Student: How does a nanobody grip a patch of β-sheet where hydrophobic side chains lie among charged ones? It has to cover the first kind without stranding the second away from water. The target is a putative bacterial pterin-4-alpha-carbinolamine dehydratase.

Target sequence: MPARDALTDKQIDAALPEGWRRIQAEIGNRISREFRFANFRTAMGFIVRVGFEAEAMDHHPELFNVYDRVAVALTTHDAGDRVTETDLELARRIDALAD

Starting nanobody: EVQLVESGGGLVQPGGSLRLSCAASGFTFGSNWMSWVRQAPGKGLEWIGRIDNGGTTKYNPSLKSLVTISRDNSKNTLYLQMNSLRAEDTATYYCARSDGLNPLIALLFFNDKDYWGQGTTVTVSS

Predicted starting complex, target first:
């Protein structure tokens, strides 16, 4: 199981997958990536597959969908809405689904 | 067509002050929540604060003493006043619109022209 301790910005930047970025938002820190697909049907298929990965890890993303676009945001609430290694691992699994 | 155009950026000395403007068109400005967000070179997005359609503000606690957000609905303009600037405040500053639901949504779709301006660059240097 990946660690759930809050990471520093330097630690996140060193491990952040390509296409993901750090966000310091009103409701806490996230890492986030926007994915774009051919159409809504394909975007929905991706969302469902992300759901299965989230259940397998017992760690769940924030998901937002507008037509063929999906934004994924990851944070660890019990780390004080901070980014952890668990968030980075789920990000890597999500990236593999988009390939 | 929605447009958000930031202006007022430039070079400023440490300890200085700067007022940024965001001119809005193509949507009902007075009905939208508005936000300021910045991105330092090579860094992630940092939320500065928001202002609702009635003028009530909320700020990033780490920046609260340095910034003031205001709006003039008669001019469709959003403002960011920054004081006591330091080199770490060097960034591109963006205004963003929200429909008042979840301000995180705008951050997640960064560069969506329906929600974001093009940014104005502030450089704090001696």
């Amino acid at each position: 199981m990946p660690a759930r301790d809050a990471l520093t910005d330097k630690q996140i930047d060193a491990a952040l997958p390509e296409g993901w970025r750090r966000i310091q938002a009103e409701i806490g820190n996230r890492i986030s990536r926007e994915f774009r697909f051919a159409n809504f049907r394909t975007a929905m298929g991706f969302i469902v597959r992300v759901g299965f990965e989230a259940e397998a890890m017992d760690h769940h993303p924030e998901l937002f969908n507008v037509y063929d676009r999906v934004a994924v945001a990851l944070t660890t609430h019990d780390a004080g809405d901070r980014v952890t290694e668990t968030d980075l691992e789920l990000a890597r699994r999500i990236d593999a689904l988009a390939d | 067509e929605v447009q958000l155009v930031e202006s007022g950026g430039g070079l400023v000395q440490p300890g200085g002050s700067l007022r940024l403007s965001c001119a809005a068109s193509g949507f009902t400005f007075g009905s939208n929540w508005m936000s300021w967000v910045r991105q330092a070179p090579g860094k992630g997005l940092e939320w500065i604060g928001r202002i609702d359609n009635g003028g009530t503000t909320k700020y990033n606690p780490s920046l609260k003493s340095l910034v003031t957000i205001s709006r003039d609905n008669s001019k469709n303009t959003l403002y960011l006043q920054m004081n006591s600037l330091r080199a770490e405040d060097t960034a591109t500053y963006y205004c963003a619109r929200s429909d008042g639901l979840n301000p995180l949504i705008a951050l997640l779709f960064f560069n969506d022209k329906d929600y974001w301006g093009q940014g104005t660059t502030v450089t704090v240097s001696s």

Tutor: The structures and binding changes here are all computed predictions, with no measurement to confirm them. Numbering runs sequentially along each chain, without an antibody scheme. At the start, the binder's framework residues L45 and W47 form backbone hydrogen bonds with a target strand. Its CDR2 loop pairs with target E26, and its CDR3 loop covers the sheet around target F64. Each candidate is compared with its parent, the best design so far.

Student: What does the substitution F109I do to affinity?

Tutor: Predicted affinity falls sharply. F109, in CDR3, rests against target E34, F64 and A71, and with isoleucine no reliable bound arrangement emerges. A smaller, branched side chain probably cannot replace the broad ring.

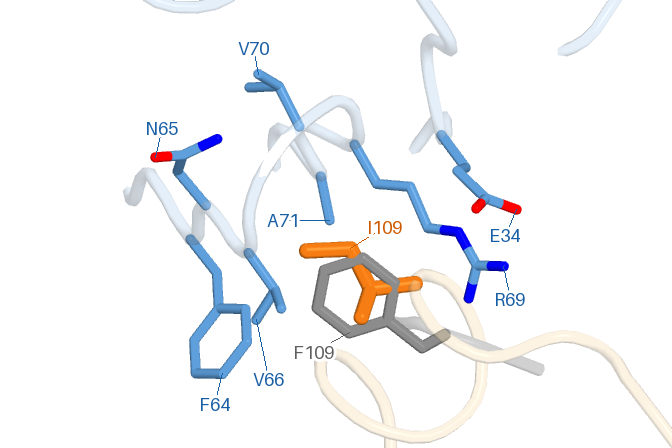
F109I near target E34, F64 and A71, with the old side chain gray, the new one orange and target residues blue. Dashes in these pictures mark polar contacts in a single prediction; the text goes by what most predictions agree on, which may be fewer bonds.

Student: Would F110I make binding worse or better?

Tutor: Much worse, in the prediction. The parent's ring lies against target R21, while the candidate cannot be placed with confidence. Arginine's flat charged group often favors an aromatic face, which isoleucine lacks.

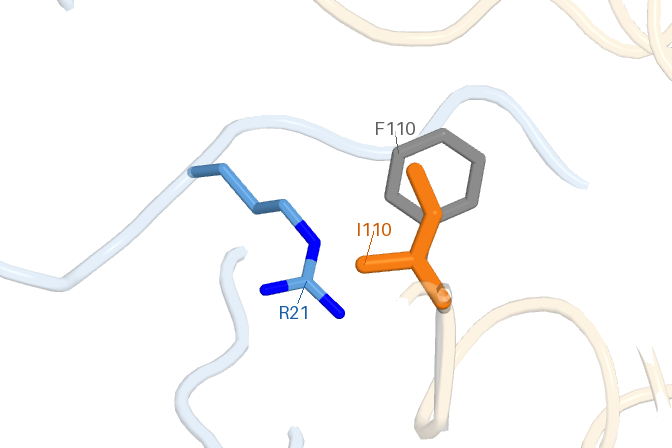
F110I beside target R21.

Student: Is K58N/N102L/L107K an improvement or a regression?

Tutor: A large predicted regression, with no dependable pose. In the parent, K58 forms a salt bridge with target E26, N102 grazes target F64, and L107 covers target I23 and A25. Losing the bridge or putting charge on that nonpolar patch could each hurt.

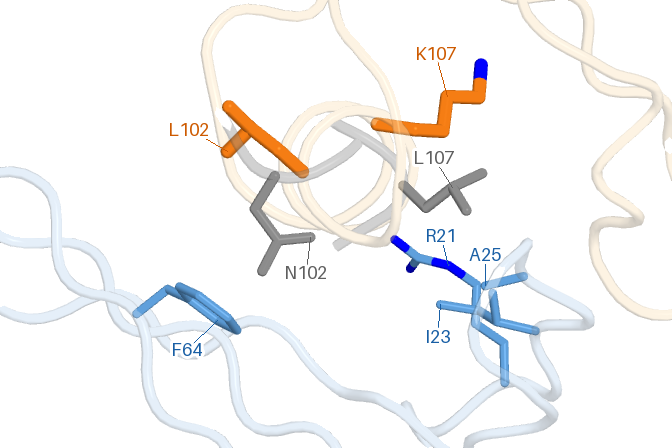
L107K and N102L on the parent's pose, with target I23, A25 and F64.

Student: Does binding survive L107F/L108D/D112E intact?

Tutor: No, it is predicted to weaken greatly, leaving the pose uncertain. L108 normally sits on target F64, A71 and A73, and D112 pairs with target R69. Burying aspartate in place of L108 looks costly, though the three effects cannot be separated.

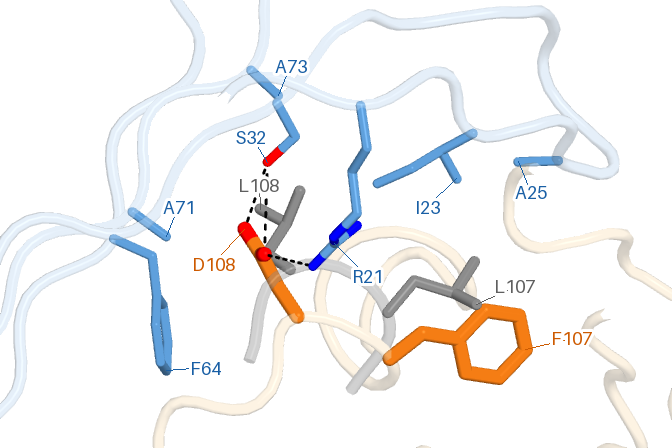
L108D and L107F with target I23, F64, A71 and A73.

Student: Does L104I/L108F/F110L weaken or strengthen binding?

Tutor: It weakens modelled binding severely, and no convincing complex forms. The parent's L104 touches target I27 and F64, L108 lies on the sheet, and F110 meets target R21. All three stay hydrophobic, which suggests that shape matters too.

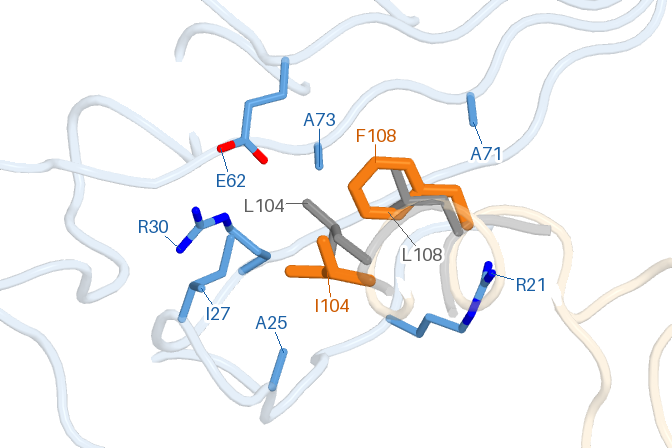
L108F and L104I with target I27, A71 and A73.

Student: Does K58N/I105L/L107Y strengthen the binder's hold?

Tutor: No, the predicted hold is far weaker, without a trustworthy pose. This removes a charge facing target E26, reshapes I105 against target F64, and enlarges the residue over target I23 and A25. Any of these might contribute.

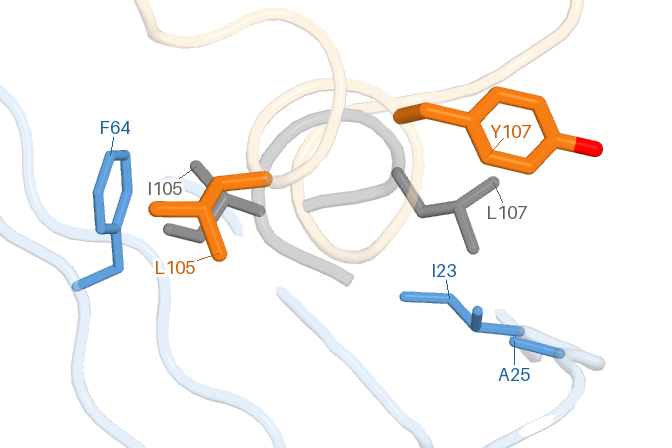
L107Y and I105L with target I23, A25 and F64.

Student: How does R50S/F109S/D112E affect affinity?

Tutor: Computed affinity drops steeply, and the binder's placement becomes unclear. Serine is too small to replace either R50's salt bridge to target E26 or F109's cover over the sheet, so both are plausible causes.

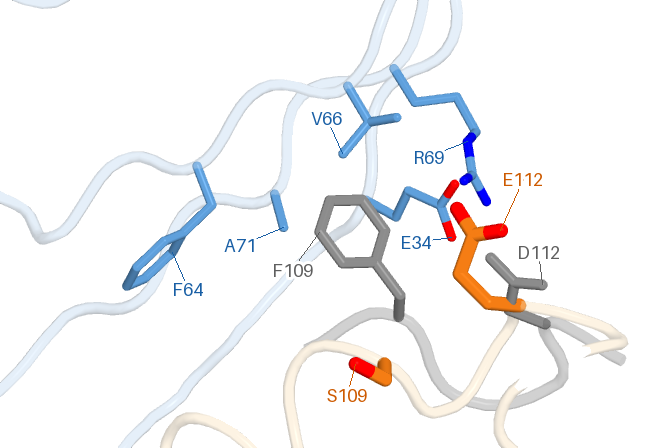
F109S and D112E on the parent's pose, with target E34, F64 and R69.

Student: Would N102L/L107F/F109M make a worse binder or a better one?

Tutor: Worse, by prediction. Flexible methionine replaces the ring on target F64 and A71, while a new ring appears at the position facing target I23. With no reliable pose, the contacts cannot say which matters.

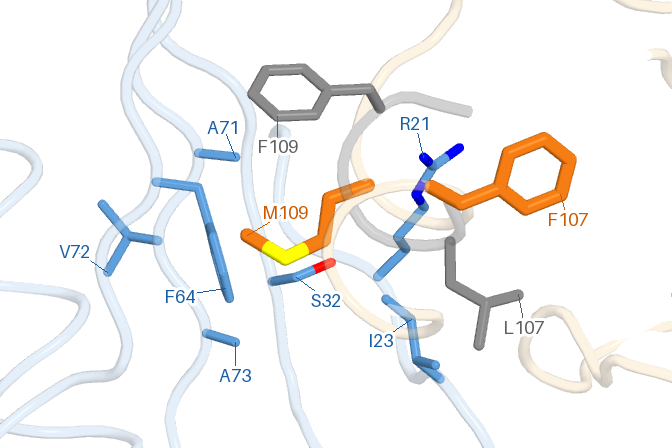
F109M and L107F with target I23, F64 and A71.

Student: Is K58N alone an improvement or a regression?

Tutor: A large predicted regression, again with no settled pose. Neutral, shorter asparagine cannot reproduce lysine's salt bridge to target E26. This substitution could be enough to explain the two earlier candidates containing it, so they say little about their other changes.

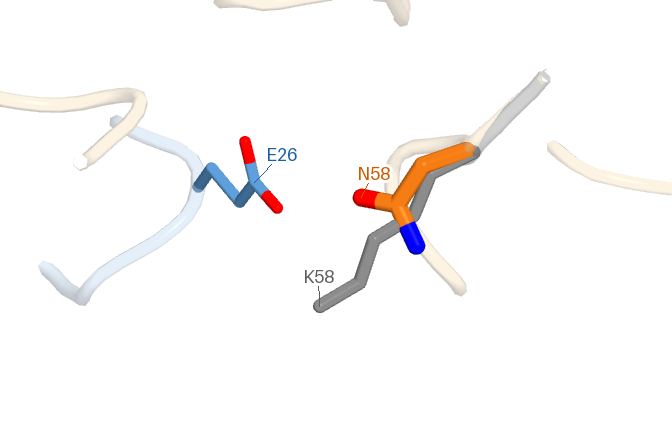
K58N on the parent's pose, beside target E26.

Student: Does binding survive S31D/W33T/P103L intact?

Tutor: Yes, and it is predicted to improve, so this becomes the parent. CDR1 positions 31 and 33 have no steady target contact before or after, and position 103 gives up a faint touch on target E26. Elsewhere, binder N111 gains a hydrogen bond to target R21, while L107 leaves target A25. The benefit may come indirectly through loop shape, and no single substitution can take credit.

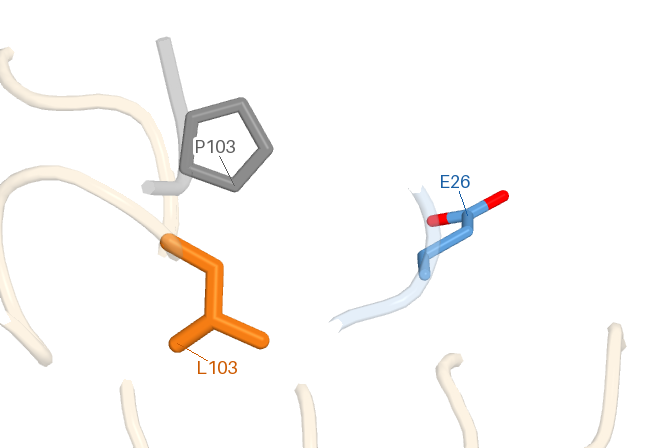
P103L near target E26.

Student: Does T33W/D99N/I105R weaken or strengthen binding?

Tutor: It greatly weakens predicted binding. Positions 33 and 99 stay off the target, but I105's packing against target F64 gives way to an arginine that only skims target V66. Some packing is gained elsewhere, yet N111 loses its hydrogen bond and binder L45 leaves target I23. Restoring W33 may also contribute.

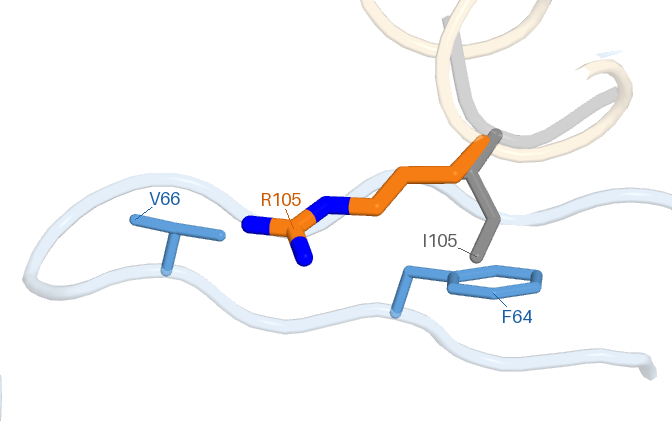
I105R with target F64 and V66.

Student: Does L108N tighten the hold on the target?

Tutor: No, the modelled hold is much weaker, with no credible docking. Asparagine is close to leucine in size, but its polar amide probably suits the nonpolar surface of target F64, A71 and A73 poorly.

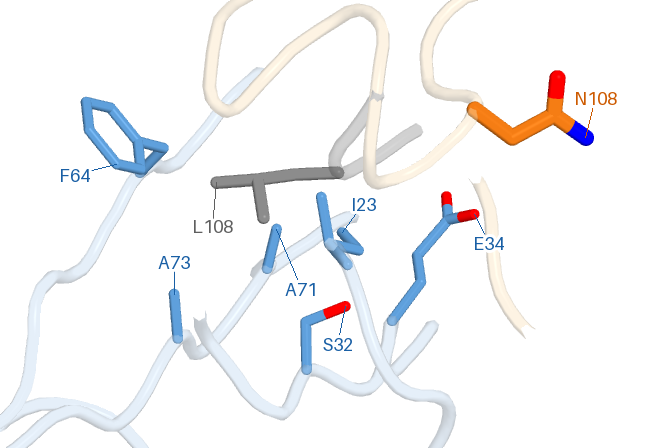
L108N on the parent's pose, with target F64, A71 and A73.

Student: What is the effect of F109L on affinity?

Tutor: Predicted affinity decreases. Leucine still reaches target F64 but loses target E34 and A71, which supports the idea that the ring's breadth is useful.

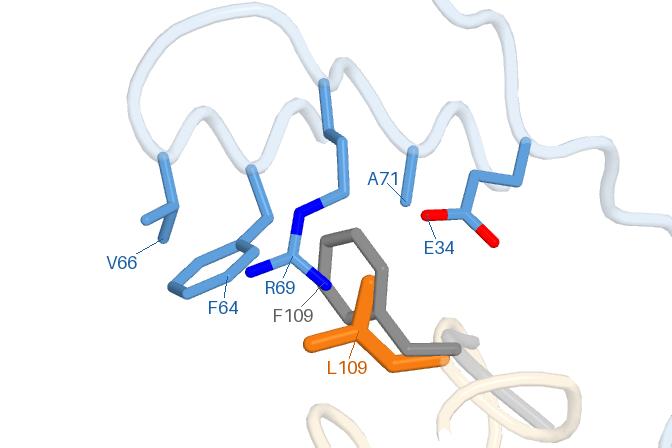
F109L with target E34, F64 and A71.

Student: Would D112E make binding worse or better?

Tutor: Neither, as modelled, so the parent stays. Glutamate keeps the salt bridge to target R69 and adds one to target R36, but also approaches the negative target E34. Attraction and repulsion may roughly cancel.

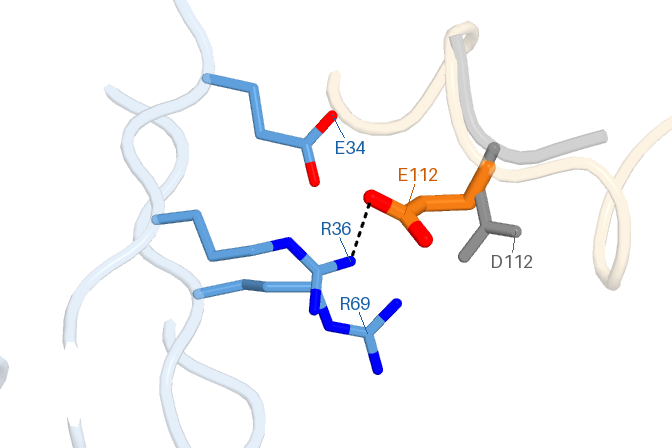
D112E with target E34, R36 and R69.

Student: Is R50K/L108F/N111V a step forward or back?

Tutor: A long step back in predicted binding. K50 preserves the bridge to target E26, but F108 retains only target A71, losing target F64 and A73. Valine drops N111's hydrogen bond, and D112's salt bridge also goes. A new bond from L107's backbone to target R21 apparently cannot compensate.

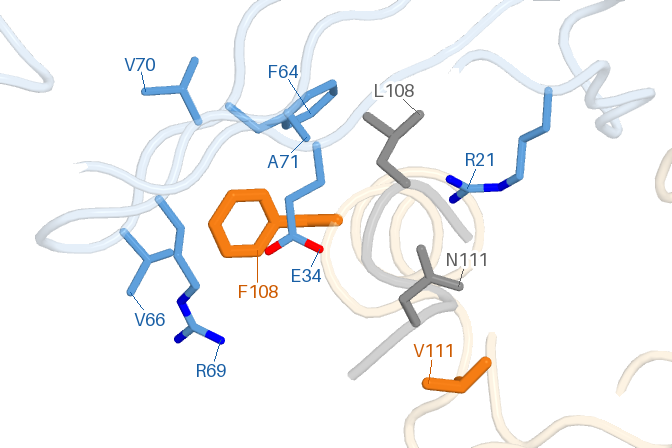
L108F and N111V with target R21, F64 and A71.

Student: Does binding come through I105T intact?

Tutor: No, computed binding weakens a great deal. Smaller, more polar threonine loses the contact with target F64, and binder L45 again leaves target I23. Hydrophobic cover at position 105 seems important, consistent with the arginine candidate.

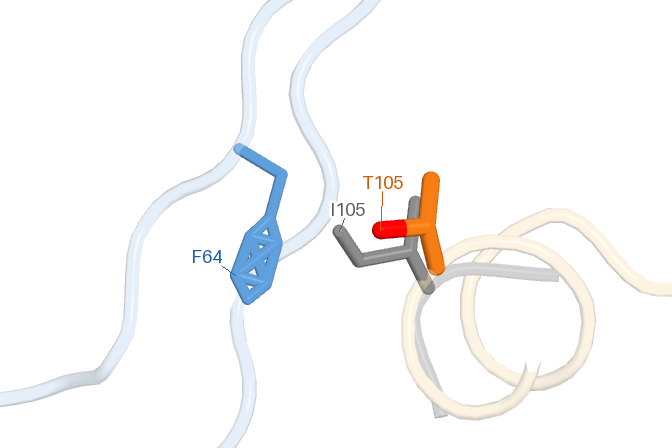
I105T beside target F64.

Student: Does K58D/L108S/F110Y weaken or strengthen binding?

Tutor: It weakens predicted binding drastically, leaving no clear pose. Aspartate would face target E26 with a like charge, and serine would leave leucine's patch poorly covered. Tyrosine's own effect beside target R21 cannot be separated out.

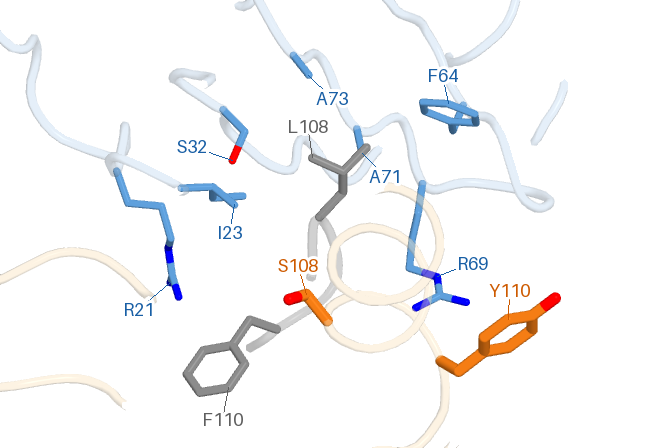
L108S and F110Y on the parent's pose, with target R21, F64 and A71.

Student: Does L108I strengthen the grip?

Tutor: No, the expected grip is far weaker. Isoleucine touches the same target F64, A71 and A73, though N111's hydrogen bond to target R21 disappears. Branching nearer the backbone may shift the loop, but the contacts hardly explain so large a loss.

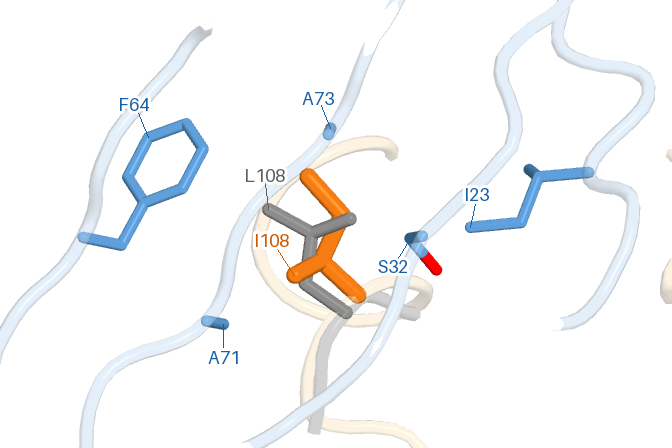
L108I with target F64, A71 and A73.

Student: How does Y115Q affect affinity?

Tutor: Predicted affinity increases, and the substitution is kept. This CDR3 tyrosine only brushes target R69, and glutamine makes no steady contact. Binder D99 also comes near the like-charged target E26, so the contacts do not explain the gain.

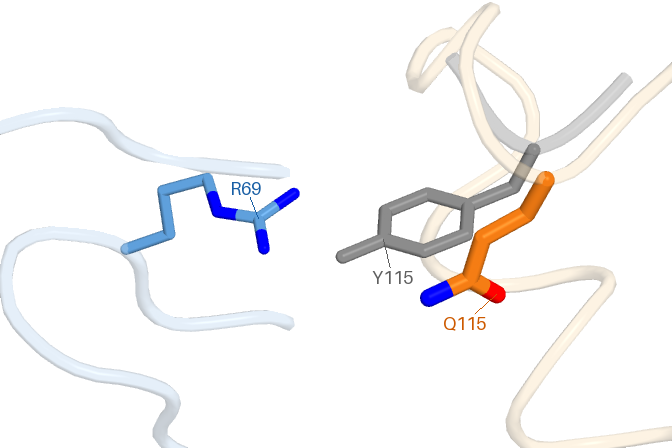
Y115Q near target R69.

Student: Which design comes out best overall?

Tutor: The one carrying S31D/W33T/P103L/Y115Q. Its predicted binding is far better than the start's, with moderate confidence in the interface.

Final sequence: EVQLVESGGGLVQPGGSLRLSCAASGFTFGDNTMSWVRQAPGKGLEWIGRIDNGGTTKYNPSLKSLVTISRDNSKNTLYLQMNSLRAEDTATYYCARSDGLNLLIALLFFNDKDQWGQGTTVTVSS

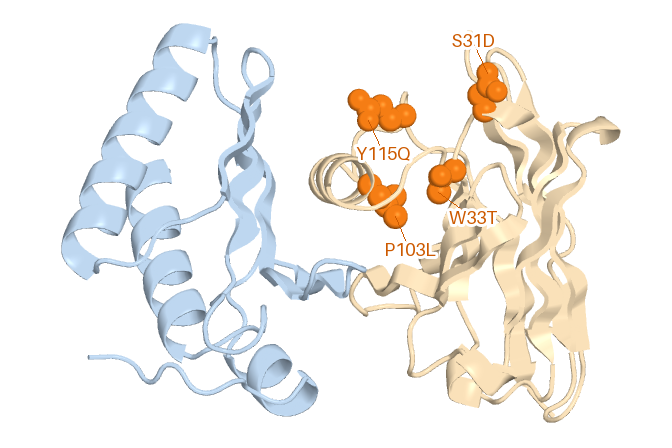
The final complex, with the target pale blue, the binder pale orange and side chains that differ from the start as orange spheres.

Student: So what does this target want from a binder?

Tutor: The predictions favor a closely fitted hydrophobic CDR3: isoleucine at 105 against target F64, leucine at 108 over target F64, A71 and A73, and phenylalanine at 109 on the sheet and at 110 against target R21. Around that core, they favor positive side chains facing target E26, most clearly K58, with R50 alongside. The best design also keeps N111's hydrogen bond, the backbone pairing through L45 and W47, and an acid at 112 for target R69, where aspartate and glutamate perform alike.

They argue against removing the charge at 58, placing polar groups at 105 or 108, or treating hydrophobic side chains at 108 to 110 as interchangeable. The predicted gains come from positions with little or no target contact, while the core residues stay as they are.